# Reading a nanobody interface with a plasmid stabilization protein

The starting design is a nanobody that rests its CDR2 and CDR3 loops against its target, a plasmid stabilization protein.

Target sequence: MNLKVNISKTAEKNLDSVLKFIEARWSKKSKEIFLLKFQKAISIIIMNPEIFPKSSVNKKYRKCVITKQSSFLYSFGANEIRIHNIIDTRQDPNKIKKDTK

Starting nanobody: EVQLVESGGGLVKPGGSLRLSCAASGFTDSDNSMAWFRQAPGKEREFVSAISRSGLALYADSVKGRFTISRDNAKNSLYLQMNSLRAEDTAVYYCARARGRYSFTNPEDYEYWGQGTLVTVSS

This is the structural model for those sequences.
Amino acid sequence: MNLKVNISKTAEKNLDSVLKFIEARWSKKSKEIFLLKFQKAISIIIMNPEIFPKSSVNKKYRKCVITKQSSFLYSFGANEIRIHNIIDTRQDPNKIKKDTK
Amino acid sequence: EVQLVESGGGLVKPGGSLRLSCAASGFTDSDNSMAWFRQAPGKEREFVSAISRSGLALYADSVKGRFTISRDNAKNSLYLQMNSLRAEDTAVYYCARARGRYSFTNPEDYEYWGQGTLVTVSS
Repeated sequence: MNLKVNISKTAEKNLDSVLKFIEARWSKKSKEIFLLKFQKAISIIIMNPEIFPKSSVNKKYRKCVITKQSSFLYSFGANEIRIHNIIDTRQDPNKIKKDTK
Repeated sequence: EVQLVESGGGLVKPGGSLRLSCAASGFTDSDNSMAWFRQAPGKEREFVSAISRSGLALYADSVKGRFTISRDNAKNSLYLQMNSLRAEDTAVYYCARARGRYSFTNPEDYEYWGQGTLVTVSS
């Protein structure tokens, strides 16, 4: 595995917020399931960065759906994958407007 | 003083198992990602596995399914359970701590490194 995987500061904060929300609202087990899905998605992208469709709102990014309510936006170059943002519609509907544009 | 100290390396036969530990001291919290890298003689240091404080983990393809990374945030400790060991796993294994909370495969993201523990897999 030679690709760098980078996560933006915005995506870090949003990931932490989503994980905290899931654990508080549902359970520690639900948080763990979410993390496994996110890990699997990143692993798939590392193997094939073009596998997920371009975002319909911002074509410079690709969108990976993690769950029915959660997705993340990423881009890639020759030697890296960049996770730009993570969105969960249940936690903060206002972030949807910014991230989907 | 910030230190990372690895332990648990040794000689093992192919198919065997080892558990590596890394004790971190001198850090005021456990927010940063931690990782294992390895270096075989004559080769470049390569990524093995990383884990964030929240438990988000990534693995190199060569170890996926055989190695399991874990951490104990209360003890500031990092672990690597290595099963089904192969000769090509022979290397010095390094514990590393990143600047960021979600750092993974890039060694340049890691600012603190241990001195390493040798794992030898041989018949």

Numbering runs sequentially along each chain, without an antibody scheme, and residues are the binder's unless marked as the target's. CDR2 lies on the helix carrying target L35, F38, Q39 and I42. CDR3 reaches both the helix bearing target E12 and D16 and the strand from target K4 to I7.

All structures and outcomes here are computed predictions, with nothing measured at the bench. Each round alters the best design so far, called the incumbent.

## The two contact loops

Round 1 tries L56Y+T105Q. L56 nestles against target L35, F38 and Q39, while T105 hydrogen-bonds to the backbone of target L3 and V5. What is the predicted consequence for binding?

Result: Decline, and a large one. No reliable binding pose emerges. Both replacements are bigger, so either could crowd its site.

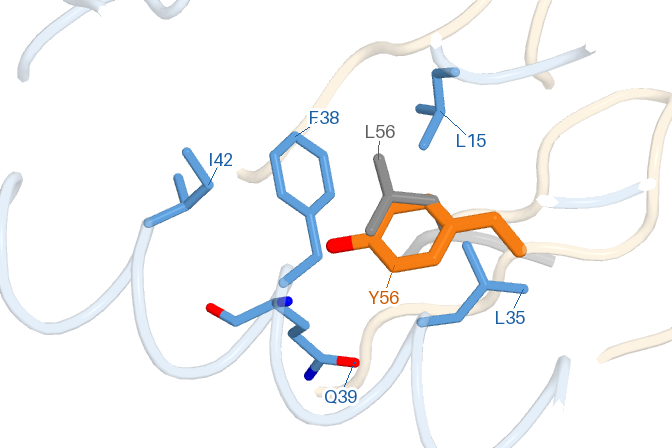
L56Y beside target L35, F38 and Q39, with the old side chain gray, the new one orange and target residues blue. Only one of the repeated predictions is pictured each time, with dashes for its possible hydrogen bonds; the description keeps to bonds found in a majority of the models.

Round 2 makes R99K, at a CDR3 position with no lasting target contact. Does the modelled grip weaken or strengthen?

Result: Neither, so the incumbent stays. K99 also makes no lasting contact, though T105 now touches target V5. Keeping the positive charge probably disturbs little.

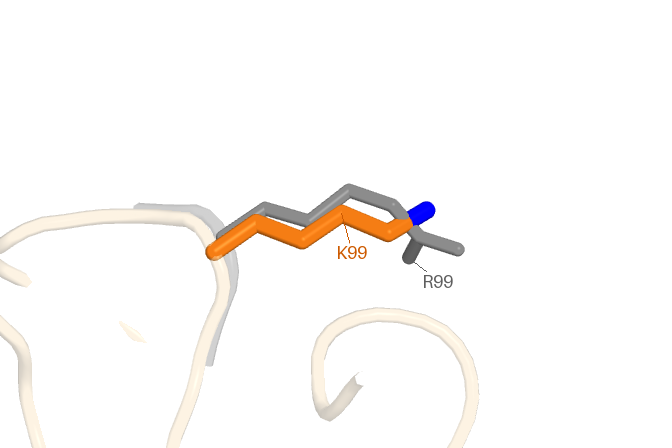
R99K, with no target residue near enough to draw.

Round 3 tries Y102A+T105I. Y102 lies against target I7, E12, L15 and D16, hydrogen-bonding to the last, and T105 holds the target backbone. Is this predicted to improve on the incumbent?

Result: No, a step backward. The pose is uncertain. Alanine removes a broad ring and isoleucine removes a hydroxyl, and either loss could matter.

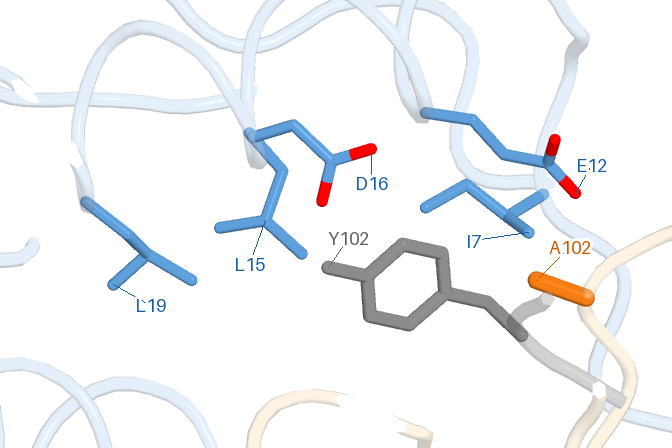
Y102A laid onto the incumbent's pose, near target I7, E12, L15 and D16.

Round 4 makes L56Y alone, replacing the leucine that meets target L35, F38 and Q39. Does predicted affinity go up or down?

Result: Down, sharply, with no dependable pose. This change could account for round 1 by itself. Tyrosine's long, polar-tipped ring probably fits poorly where a compact leucine sits.

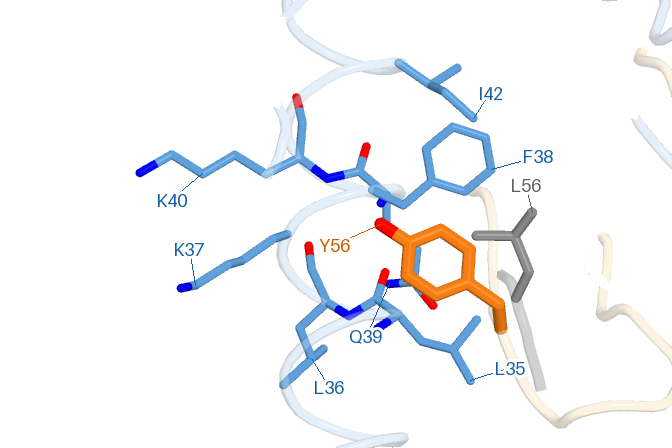
L56Y overlaid on the incumbent's pose, beside target L35, F38 and Q39.

Round 5 tries L58K+Y102V. L58 touches target I42, and Y102 spans target I7, E12, L15 and D16. Does modelled binding survive intact?

Result: No, it weakens greatly. The binder cannot be placed reliably. A charge at a hydrophobic contact and the loss of a ring are both plausible causes.

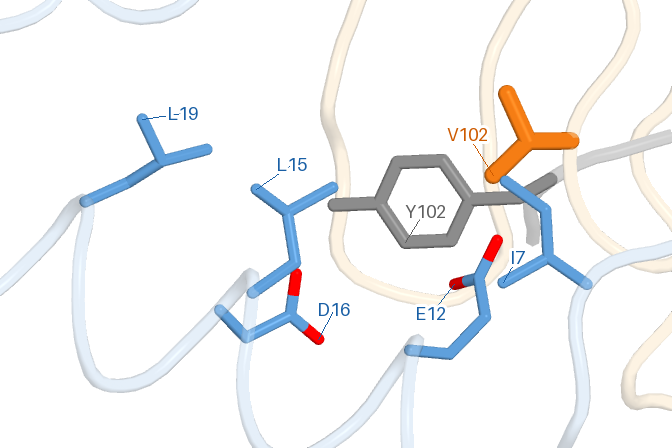
Y102V near target I7, E12, L15 and D16.

Round 6 makes N106E, where the asparagine rests against target K4. Is the variant predicted to bind more strongly than the incumbent?

Result: No, far more weakly. Glutamate beside lysine might suggest a salt bridge, but no trustworthy pose appears, and the contacts do not explain the loss.

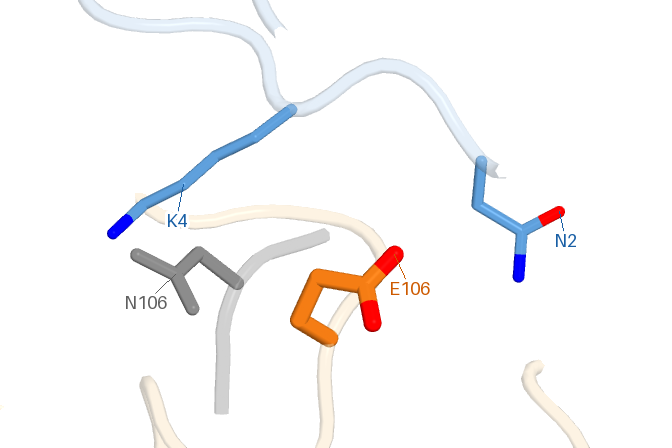
N106E beside target N2 and K4.

## Facing the target's helices

Round 7 tries Y102F+E108G. Y102 hydrogen-bonds to target D16, while E108 only grazes target K4. What verdict describes the predicted effect on binding?

Result: Decline. The pose is unsettled. The missing tyrosine hydroxyl could be responsible, or glycine could loosen the loop.

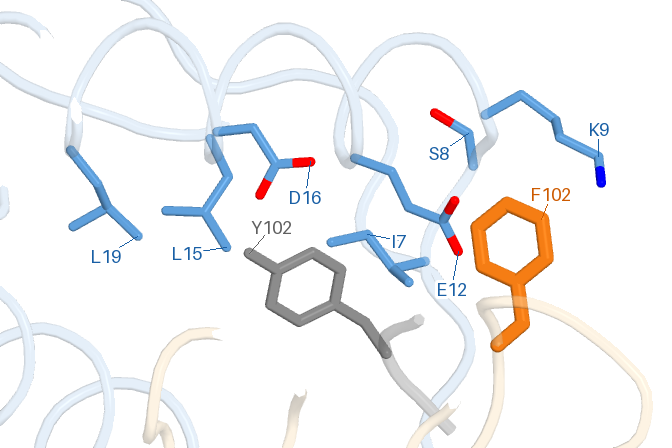
Y102F superimposed on the incumbent's pose, near target I7, E12, L15 and D16.

Round 8 isolates Y102F, keeping the ring but removing the hydroxyl near target D16. Does this weaken or strengthen the computed grip?

Result: Weakens it, again without a clear pose. Since only the hydroxyl differs, that polar tip probably helps seat the ring on this acidic helix.

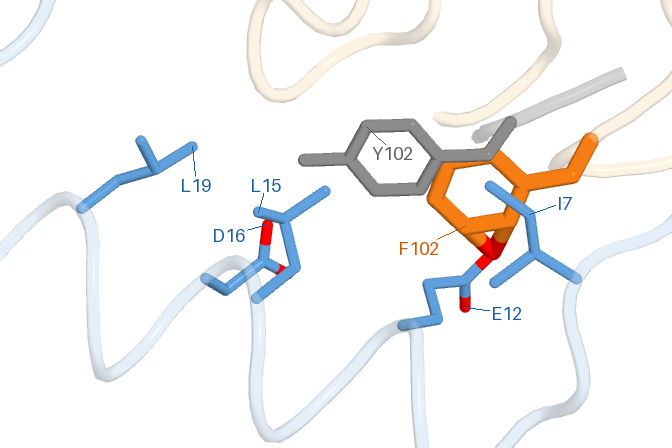
Y102F beside target I7, E12, L15 and D16.

Round 9 tries S54W+L56F. S54 brushes target L19 and L35, and L56 sits against target L35, F38 and Q39. Is an improvement on the incumbent predicted?

Result: No, a long step backward. No convincing pose forms. Two aromatic rings may be too bulky here, although their effects cannot be separated.

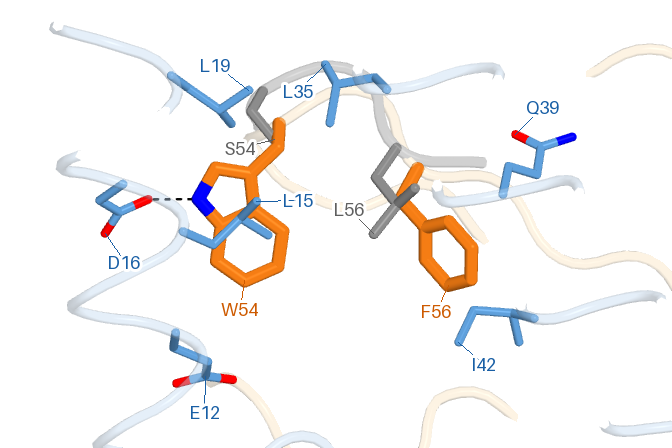
S54W+L56F near target L19, L35 and Q39.

Round 10 tries L58D+R101K. L58 contacts target I42, and R101 forms salt bridges with target E12 and D16. Which way does expected affinity move?

Result: Down, steeply, leaving the placement in doubt. Aspartate seems ill suited to a hydrophobic neighbour, but lysine's different reach could also contribute.

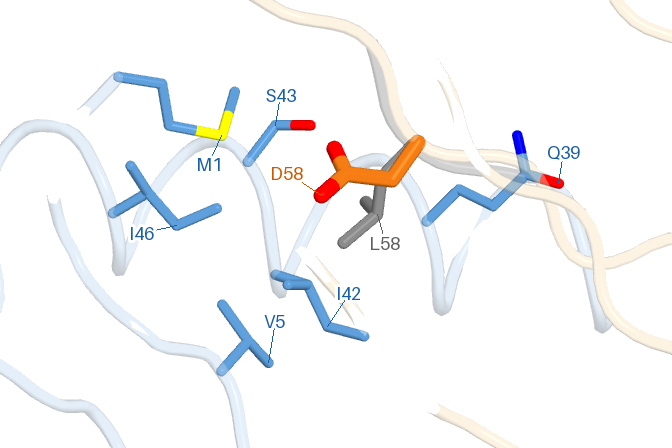
L58D laid onto the incumbent's pose, near target V5, I42 and I46.

Round 11 tries R101H+T105Y. R101 pairs with target E12 and D16, and T105 bonds to the backbone of target L3 and V5. Does predicted binding come through intact?

Result: No, it weakens. The new contacts cannot be read reliably. Histidine is shorter than arginine and mostly neutral, while tyrosine may crowd the strand.

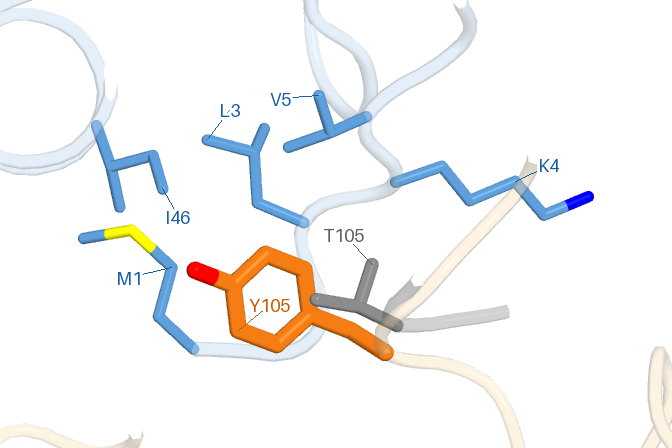
T105Y beside target L3, K4 and V5.

Round 12 makes S54I, where serine only skims target L19 and L35. Is this a stronger predicted binder than the incumbent?

Result: No, much weaker, with no settled pose. Light contact need not mean spare room: this spot may require a small or polar residue despite its hydrophobic neighbours.

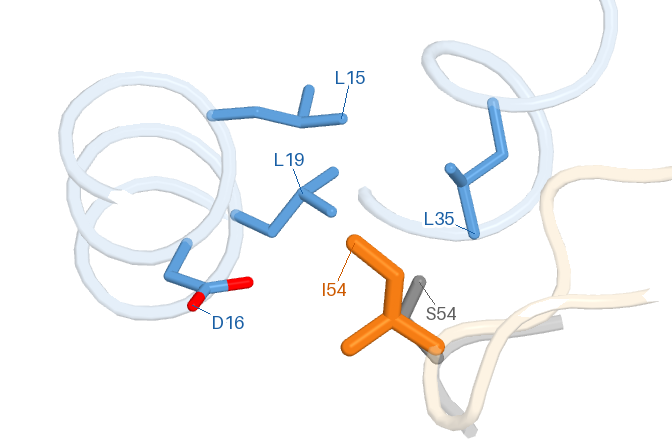
S54I near target L15, L19 and L35.

## The target's strand and the loops around it

Round 13 tries R101S+N106K. R101 bridges to target E12 and D16, and N106 leans on target K4. What is the computed effect on binding?

Result: None, essentially, so the incumbent stays. S101 loses the salt bridges, and Y102 loses its contact with target L15 and its bond to target D16. However, K106 still touches target K4 and hydrogen-bonds to the backbone of target N2. S54 bonds to target E12, and F104 pairs backbone to backbone with target V5. These gains may offset the losses.

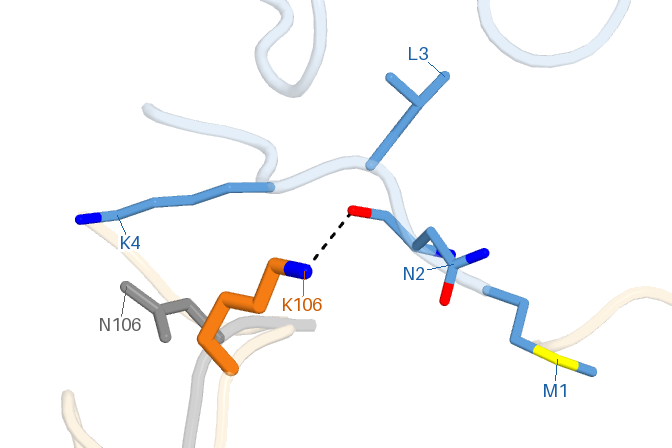
N106K beside target N2, L3 and K4.

Round 14 tries Y59F+T105N. Y59 in CDR2 has no persistent target contact, while T105 bonds to the backbone of target L3 and V5. Does the modelled grip loosen or tighten?

Result: It tightens greatly, and this variant becomes the incumbent. N105 keeps those backbone bonds and also rests against target K4. F104 gains target I7, L58 leaves target I42, and F59 still has no steady partner. Asparagine's amide may suit the strand edge, but an indirect effect of F59 cannot be excluded.

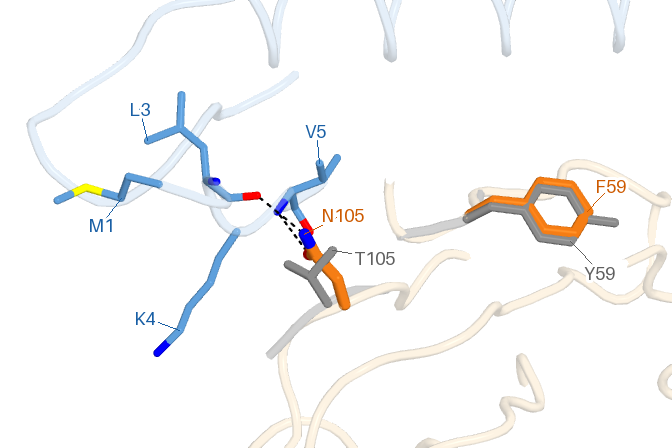
Y59F+T105N, with target L3, K4 and V5.

Round 15 tries G55I+N105K. G55 lightly touches target L35 and Q39, and N105 engages target L3, K4 and V5. Is this predicted to better the incumbent?

Result: No, a major step backward, without a credible pose. Isoleucine may strain or crowd the CDR2 turn, and lysine may fail to reproduce the amide's backbone bonds.

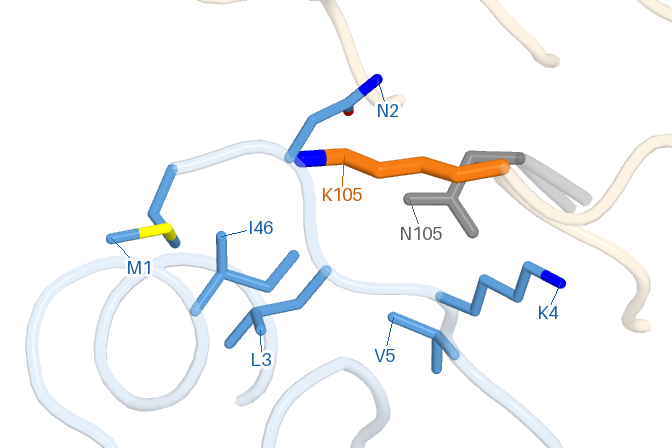
N105K near target L3, K4 and V5.

Round 16 tries R99K+P107E, at CDR3 positions that both lack steady target contact. Does predicted affinity rise or fall?

Result: It rises, and both changes are carried forward. Neither new residue holds the target, so contacts do not explain the gain. R99K was neutral in the starting design, which suggests that P107E or the combination acts indirectly, perhaps through loop shape.

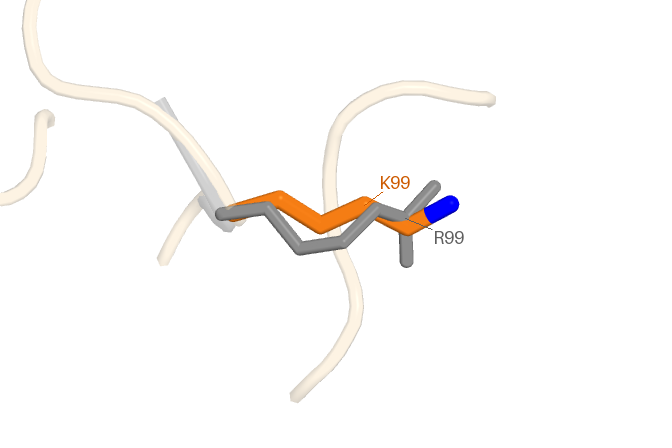
R99K, with no target residue within drawing range.

Round 17 tries N105M+D109N. N105 bonds to the backbone of target L3 and V5, while D109 just reaches target N6. Is modelled binding preserved?

Result: No, it weakens severely. M105 loses those bonds and lies against target S43 instead. N109 touches target V5 and bonds to its backbone, E108 meets target K4, and L58 loses a contact it had acquired with target I46. The loop appears to shift, plausibly because methionine cannot replace the polar anchor.

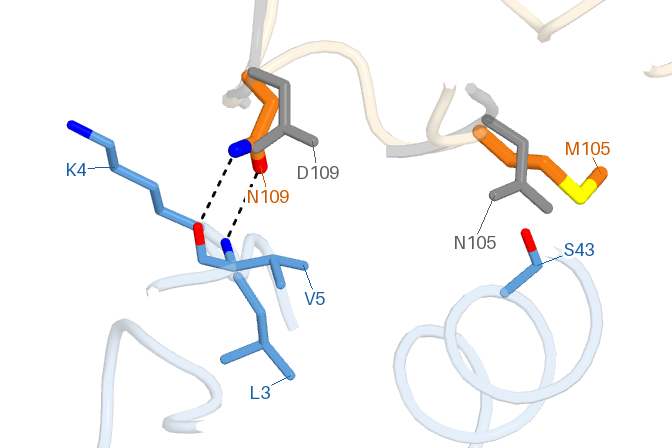
N105M+D109N with the old binder laid onto the new pose, near target K4, V5 and S43.

Round 18 tries R101S+N105S. In the incumbent, R101 forms a salt bridge with target D16, and N105 holds target L3, K4 and V5. Is stronger binding expected?

Result: No, far weaker. S101 loses the salt bridge. S105 retains target K4 and the bond to target V5, but not that to target L3. L58 trades target I46 for target V5 and I42. Unlike in round 13, no new hydrogen bonds compensate, which may explain the difference.

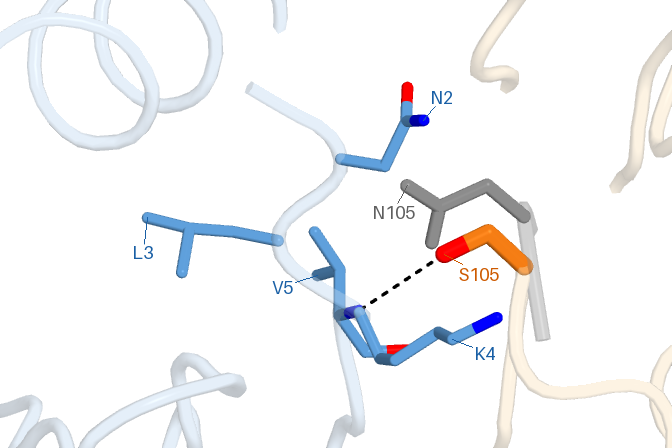
N105S beside target L3, K4 and V5.

Round 19 makes G100R, at a CDR3 glycine with no sustained target contact. Does predicted binding survive intact?

Result: Yes, and it improves, giving a new incumbent. R100 forms a salt bridge with target E12, hydrogen-bonds to the backbone of target I7, and lies along target I7 and K9. R101 now presses against target E12, Y102 adds a backbone hydrogen bond with that residue, and F104 reaches target I42. Linking strand and helix apparently outweighs the nearby positive charge of target K9.

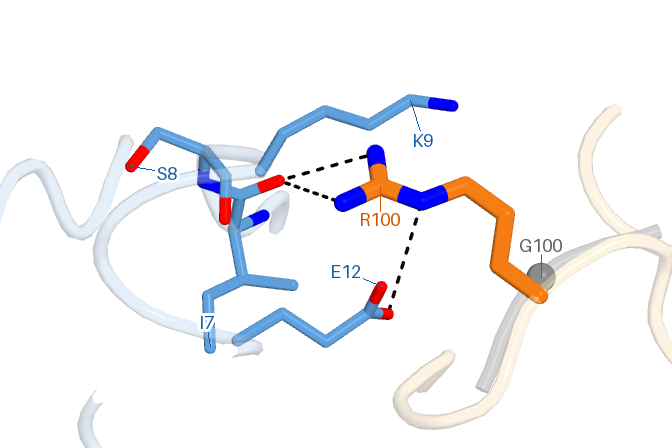
G100R beside target I7, K9 and E12.

## The interface as a whole

The best design carries Y59F+R99K+G100R+T105N+P107E. It is predicted to bind far better than the start, with a confidently modelled interface.

Final nanobody: EVQLVESGGGLVKPGGSLRLSCAASGFTDSDNSMAWFRQAPGKEREFVSAISRSGLALFADSVKGRFTISRDNAKNSLYLQMNSLRAEDTAVYYCARAKRRYSFNNEEDYEYWGQGTLVTVSS

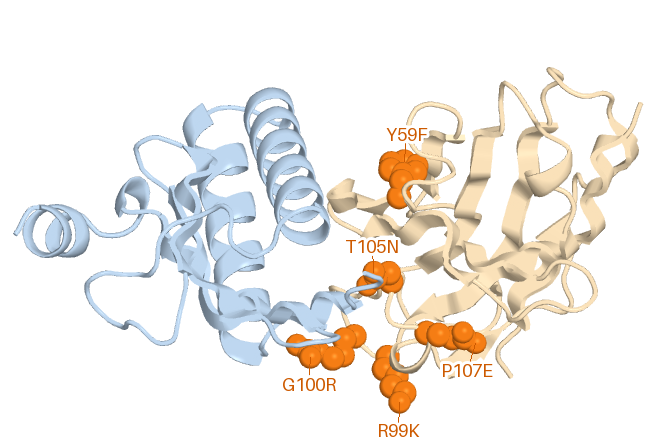
The final complex, with the target pale blue, the binder pale orange and side chains that differ from the start as orange spheres.

Along the target's strand, the predictions favor a compact polar residue at binder position 105 that bonds to the backbone of both target L3 and V5, as asparagine does. Beside it, F104 supplies hydrophobic contact with target V5, I7 and I42, and N106 meets target K4 and N6.

At target E12 and D16, they favor arginine at binder position 100 and a tyrosine, hydroxyl included, at 102. R101 adds a salt bridge, although it is replaceable by serine alongside N106K. On the other helix, they favor leucine at 56, with a backbone hydrogen bond between A57 and target Q39, and L58 against target I46.

The predictions argue against bulk at binder position 54, aromatic rings at 56 and glutamate at 106. Charges at 58, isoleucine at 55 and long or hydrophobic side chains at 105 also look best avoided, though that evidence comes only from paired changes.